User: The target is a bacterial PIN domain-containing protein.

Target sequence: MSKKIFVDSDVILDILCQREPHYEYAAYVFSLSDTKKIVLYTTSLVFSNVYYILRKLLGIQKSKEALRKLRSLVKVIPIEEKEVDLALNSKFSDFEDALQYYTAMRYGIKILLTRNIKDYKEREIIVQTPKEFISDNKKIKV

Starting minibinder sequence: SKREIFDGIKRLIAADDDPEDKEKLAKNAIEIHEFILDAFGPDQEETRELLAEFKAILRRIRQ

A model of the two together, with the target as the first chain:
């Protein structure tokens, strides 16, 4: 039975920018996606952010090609009106983090991966780094 | 190290009993390494080596 895992925009940007020490663990988790082990979810916000960065470096066509590879590794779930309302009324300091958190909760996702767990002010779901997730889940570690 | 981490994926592939799951693991490893190469980096030789290794693994799975 696959675990549903939400990956926030910072985890994906770590891979994009090859930011040590996190990106290698994030890439490991992405390699497990859409298997009996895990399924990864994110929102369309990350695609906009990644495109903005890649467009300046690679031009339009190569940026889209890279995004198609990312899209093959992650499922996209929508942010809806209720998540906007929850985020506006929350104590999160970063609005995007709130949107991602509440979207994950709405879709019944129990684990959210981020590079900086301190950014998430609520913990009704498990918030971990990719490294912590791998460490805590022996069946994805050999 | 980066190689040690991704060699872990090779071990997961080898240990998996489900051919469909093995193929998906190998395809994902290929896709993430191709994404890394597209996104850029200062030195991509290790990434290219790992990519070639996972492509070889996928070929063997499909035989």

All structures and binding outcomes here are computed predictions rather than laboratory measurements.

The first mutant is G41L. The binder's G41 sits in a loop and grazes target Q18. What happens?

Model: Predicted binding is greatly reduced, and the mutant cannot be placed reliably on the target. So slight a contact hardly explains this, but the loop may need a backbone shape that glycine adopts more easily than leucine. The starting design remains the current lead.

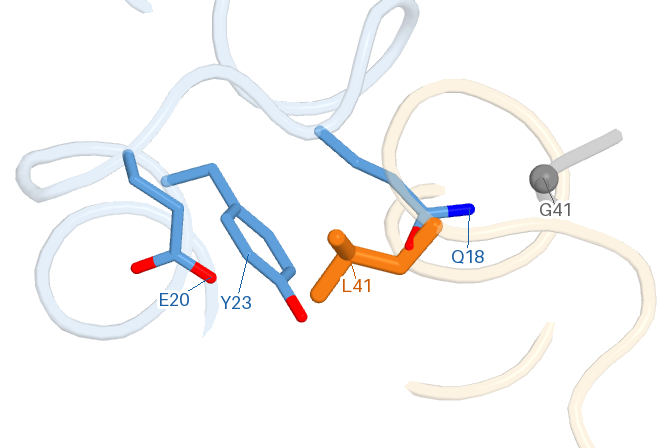
G41L overlaid on the earlier pose near target Q18, E20 and Y23, with the old residue gray, the new one orange and target residues blue. The close-ups each come from a single predicted structure, whose polar contacts are dashed; the text goes by what most predictions agree on, which may be fewer bonds.

User: What about D18T with F40S? The binder's loop residue D18 forms a salt bridge with target K36, and its F40, in helix 2, rests against target L57.

Model: The pair is predicted to be very harmful and is dropped. No dependable complex emerges. Losing the charge, the aromatic ring or both could be responsible.

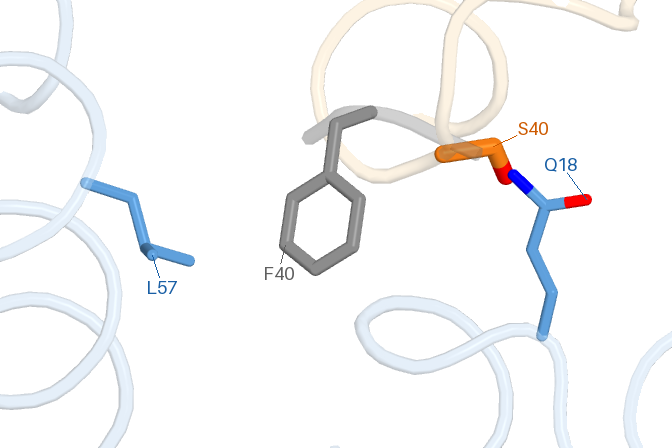
F40S overlaid on the earlier pose, with target Q18 and L57.

User: In binder helix 2, E31 hydrogen-bonds to target S72 and touches L73. How does E31T fare?

Model: Predicted binding is greatly improved, making this the current lead. T31 gives up the hydrogen bond and lies against target K69 and L73. A short, uncharged side chain with a methyl group probably suits the leucine and the lysine's hydrocarbon stem better than glutamate does.

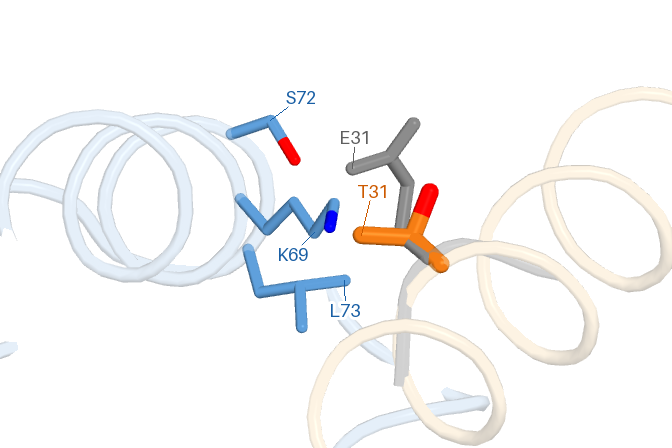
E31T with target K69, S72 and L73.

User: And F6M? The binder's F6, in helix 1, contacts target A27 and Y28.

Model: This change is predicted to be helpful and joins the current lead. M6 keeps the same partners, while binder L12 gains contact with target I140 and K141. Flexible methionine may let the helix settle more comfortably than a rigid ring allows.

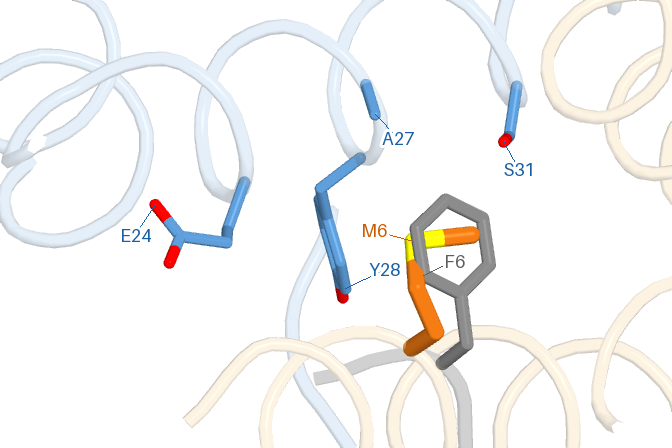
F6M with target E24, A27, Y28 and S31.

User: The binder's T47, in helix 3, only brushes target Q18. What does T47D do?

Model: It sharply reduces predicted binding and is left out. The mutant has no reliable placement, which the faint original contact does not explain. Aspartate might disturb the helix or put a charge somewhere poorly exposed to water.

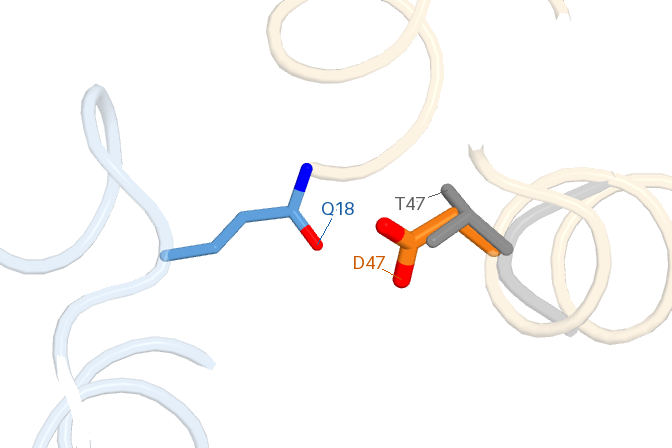
T47D overlaid on the earlier pose, with target Q18.

User: How about K2F in binder helix 1, where K2 lies along target Y23 and E24?

Model: Predicted binding is essentially unchanged, so the current lead keeps K2. F2 meets the same residues, and contacts appear from binder D38 to target K69 and from binder F40 to target Q18. The ring seems to offer little beyond what lysine's long stem provides.

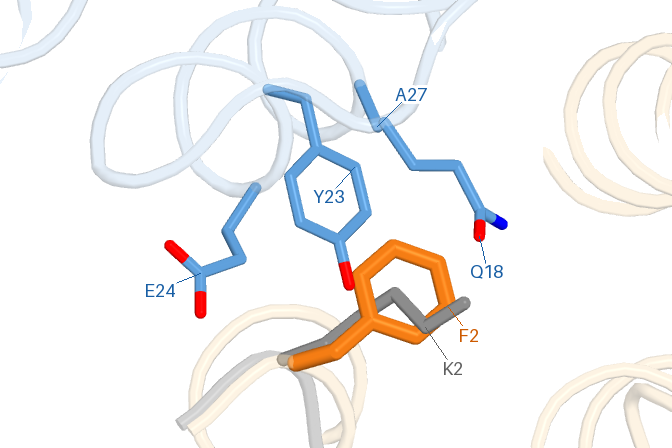
K2F with target Q18, Y23, E24 and A27.

User: D21E and I32V come together in binder helix 2. D21 touches target T35 and K36 and hydrogen-bonds to the K36 backbone. I32 sits against target I15, A27, F30 and L73. What is the result?

Model: Together they improve predicted binding, and both enter the current lead. E21 preserves the aspartate's contacts, and V32 loses only target I15. Binder F35 now reaches target I12, and the binder's P42 backbone hydrogen-bonds to target Q18, although the salt bridge from binder D16 to target K37 disappears. Smaller valine may let the helix seat better, but neither change can be credited alone.

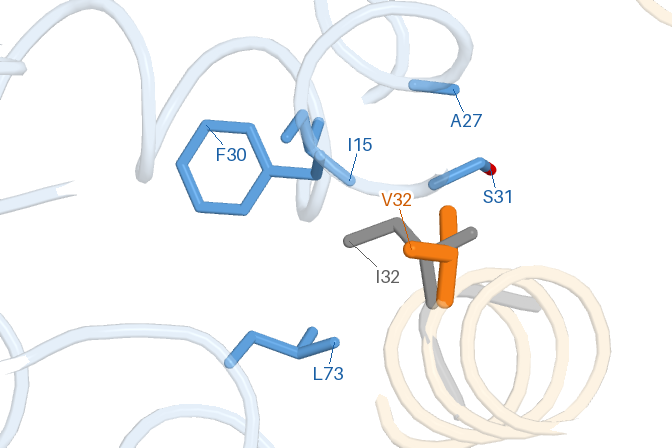
I32V with target I15, A27, F30, S31 and L73.

User: What does K2F do in this background, with binder K2 still against target Y23 and E24?

Model: It is predicted to be harmless, with no gain, and is not kept. F2 retains those neighbors, while the hydrogen bond from binder P42 to target Q18 is lost. This position appears to accept either side chain.

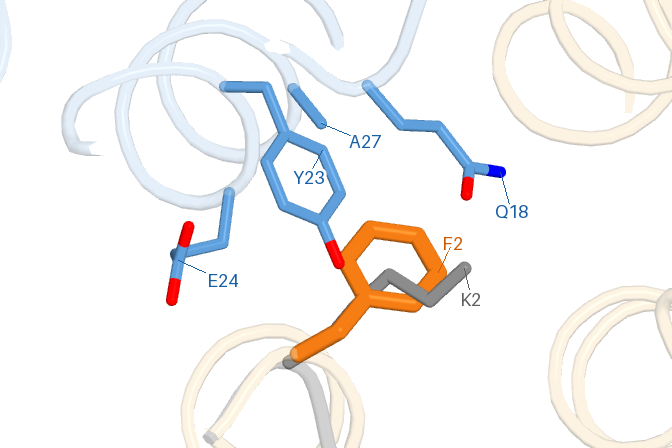
K2F beside target Q18, Y23, E24 and A27.

User: Consider K24R, A29L and F40V, all in binder helix 2. K24 touches target D34 and T35, with a salt bridge to D34 and a hydrogen bond to its backbone. A29 skims target S31, and F40 now only skims target L16, C17 and L57.

Model: Predicted binding is much reduced, so the current lead stands. R24 keeps only target T35, L29 presses on target S31, and V40 grazes target L58. Binder F35 also loses target I12. The missing D34 interactions or crowding by leucine could matter, but this mutant cannot separate the causes.

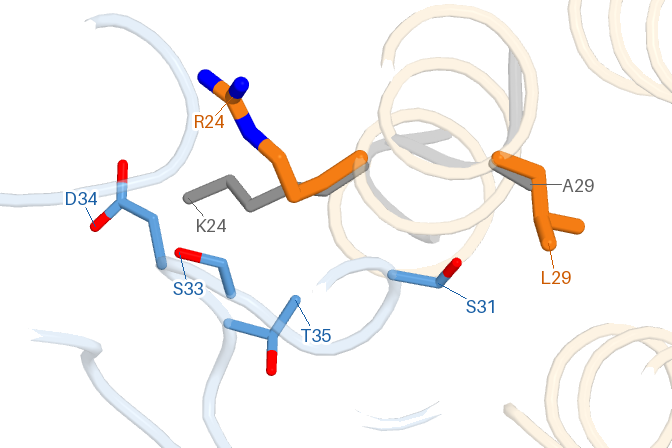
K24R and A29L with target S31, S33, D34 and T35.

User: The binder's N28, in helix 2, hydrogen-bonds to the backbone of target S31 and S33 and touches S31 and L73. What about N28L?

Model: That change is predicted to be severely harmful, and N28 stays. The mutant finds no convincing bound arrangement. Leucine is similar in size but has no amide, so it probably leaves those target backbone groups without hydrogen-bond partners.

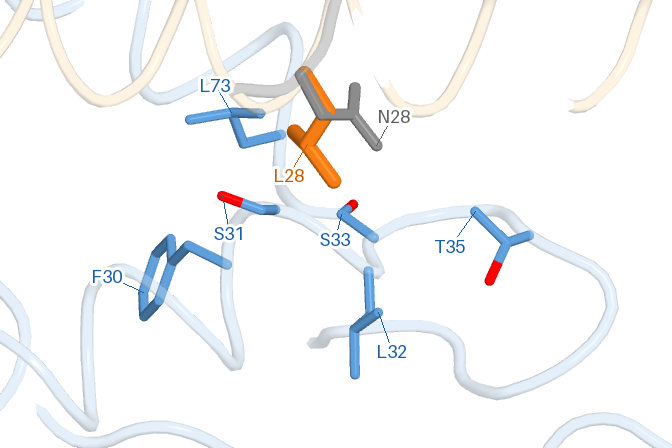
N28L overlaid on the earlier pose, with target F30, S31, L32, S33, T35 and L73.

User: And A39V? In binder helix 2, A39 contacts target L16.

Model: Predicted binding stays about level, and the change is not adopted. V39 lightly brushes target L16, L54, L57 and L58. It seems to exchange a snug contact for looser ones across this leucine patch.

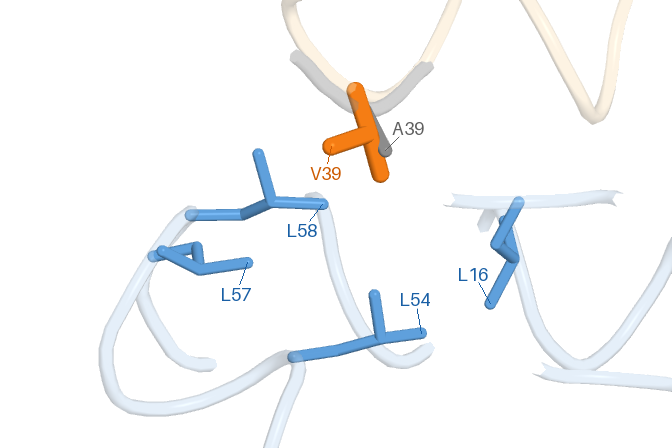
A39V with target L16, L54, L57 and L58.

User: Another mutant combines V32F, F35M and G41S. Binder V32 touches target A27, F30 and L73. Binder F35, also in helix 2, sits among target I12, I15, L16, A66, K69 and L70, while binder G41 grazes target Q18.

Model: The combination is predicted to be very harmful and is discarded. There is no trustworthy complex to inspect. Phenylalanine may overfill the space at position 32, or serine may strain the loop, but no single cause is isolated.

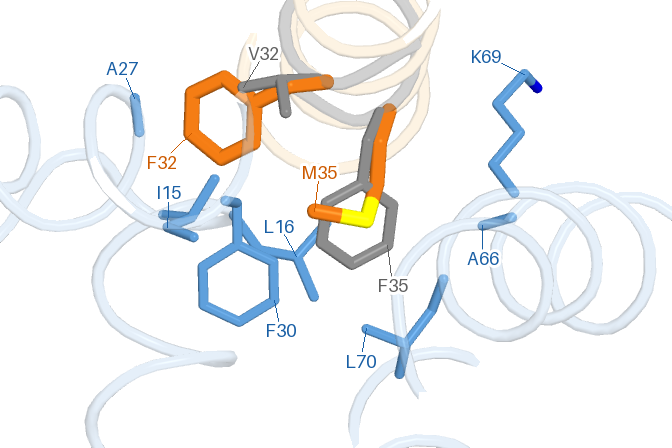
F35M and V32F overlaid on the earlier pose, with target I15, L16, A27, F30, A66, K69 and L70.

User: What about S1A at the binder's N-terminus, where S1 has only a glancing contact with target E24?

Model: It makes no real difference to predicted binding, and S1 remains. A1 is just as marginal against E24, though binder F40 picks up target L58. The terminal side chain probably contributes little.

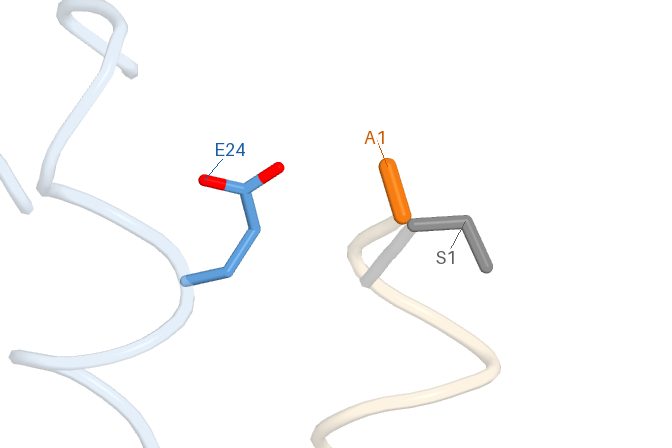
S1A with target E24.

User: How does F35M fare alone? The binder's ring there touches target I12, I15, L16, A66, K69 and L70.

Model: It is predicted to be harmless, without displacing the current lead. M35 keeps target L16, K69 and L70. Binder V32 loses target L73, and binder D38 approaches the like-charged target E65. Methionine apparently covers enough of this hydrophobic patch, suggesting that the earlier triple mutant suffers from V32F, G41S or the combination.

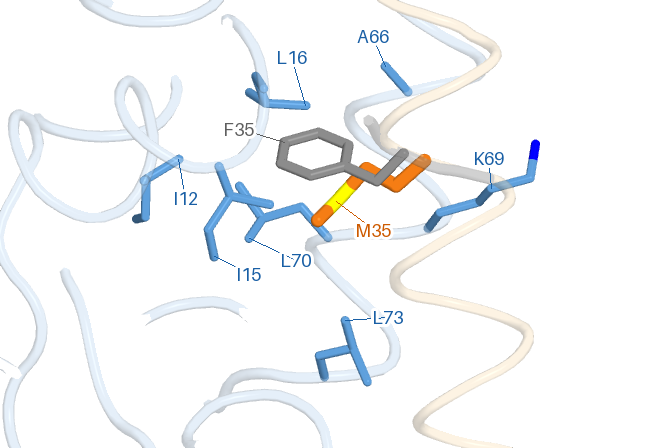
F35M with target I12, I15, L16, A66, K69, L70 and L73.

User: And F35V, replacing the same ring among the same target residues?

Model: Predicted binding is again about unchanged, and the current lead keeps F35. V35 reaches only target L16 and K69. Binder V32 loses target L73, binder D38 loses target A66, and binder P42 no longer hydrogen-bonds to target Q18. The contacts do not explain why this costs so little, but the position seems to tolerate hydrophobic residues of different sizes.

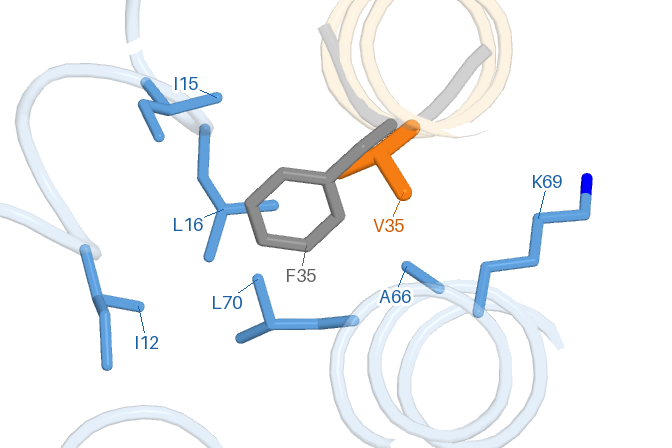
F35V with target I12, I15, L16, A66, K69 and L70.

User: What does A29L do by itself? Binder A29 makes only light contact with target S31.

Model: It greatly reduces predicted binding, so alanine stays. L29 presses against target S31, while binder M6 loses target A27 and binder I9 loses target S31 and L32. Binder F40 gains target C17 and binder T47 hydrogen-bonds to target Q18, without compensating. The extra bulk likely wedges helix 1 away from the target, and could be enough to explain the earlier mutant containing A29L.

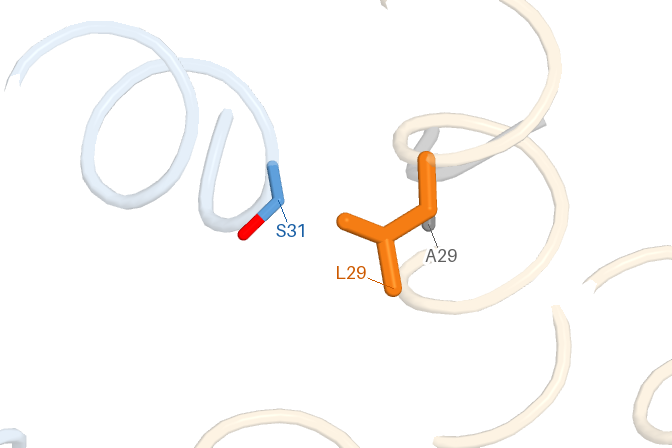
A29L with target S31.

User: Suppose F35M, A39V and F40N come together. Binder F35 contacts target I12, I15, L16, A66, K69 and L70, binder A39 touches target L16, and binder F40 skims target L16, C17 and L57.

Model: Predicted binding is improved, and all three pass into the current lead. M35 lies against target L16, K69, L70 and L73, V39 meets target L16 and L54, and N40 hydrogen-bonds to the target's L16 backbone. Binder V32 loses target L73, and binder P42 loses target Q18. Since F35M and A39V are each neutral alone, the new hydrogen bond is a plausible cause. F40N is not tested alone, however, so the changes may depend on each other.

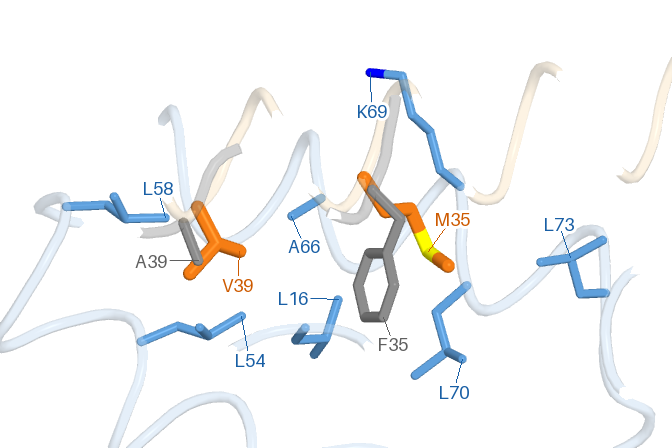
F35M and A39V with target L16, L54, L58, A66, K69, L70 and L73.

User: What about D18W, at the binder loop residue that forms a salt bridge with target K36?

Model: The change is predicted to be harmless but brings no advantage, so D18 stays. W18 merely brushes K36, and binder N40 gains contact with target Q18. The salt bridge looks dispensable here. That casts suspicion on F40S in the earlier pair with D18T, although both the replacement and the background differ.

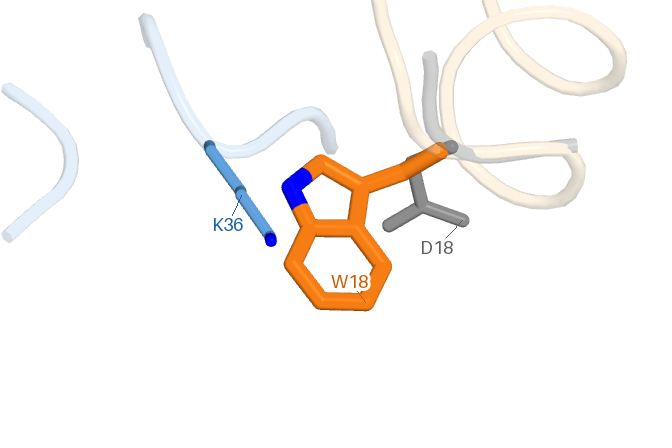
D18W with target K36.

User: Which design is best overall?

Model: It is the current lead, carrying F6M, D21E, E31T, I32V, F35M, A39V and F40N. Its predicted binding is greatly improved over the start, and its interface is modelled with confidence.

Final sequence: SKREIMDGIKRLIAADDDPEEKEKLAKNAITVHEMILDVNGPDQEETRELLAEFKAILRRIRQ

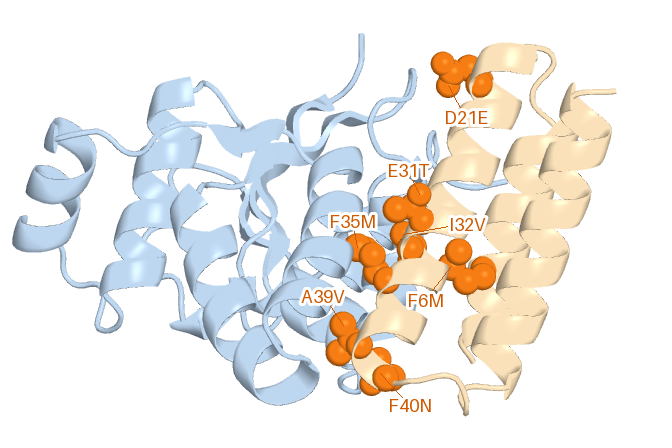
The whole final complex, with the target pale blue, the binder pale orange and side chains that differ from the start as orange spheres.

User: What does this target want from a binder?

Model: The predictions favor modestly sized, largely nonpolar side chains along binder helix 2: T31 against target K69 and L73, V32 against target A27 and F30, and M35 and V39 around target L16. Position 35 also accepts phenylalanine or valine. In helix 1, binder I5, M6 and I9 cover the target surface around A27 and Y28, and binder L12 reaches the target's C-terminal tail, though of these only position 6 is varied.

They also favor polar groups that meet the target backbone. Binder N28, bonding to target S31 and S33, has the clearest support, while binder E21, K24 and N40 bond to target K36, D34 and L16, respectively. Binder positions 1, 2 and 18 tolerate the single changes tried.

The predictions argue against replacing the N28 amide with a hydrophobic group, adding bulk at A29 or G41, or placing aspartate at 47. A large ring at 32 is suspect, though never isolated. Small binder residues that scarcely meet the target can still be important to keep.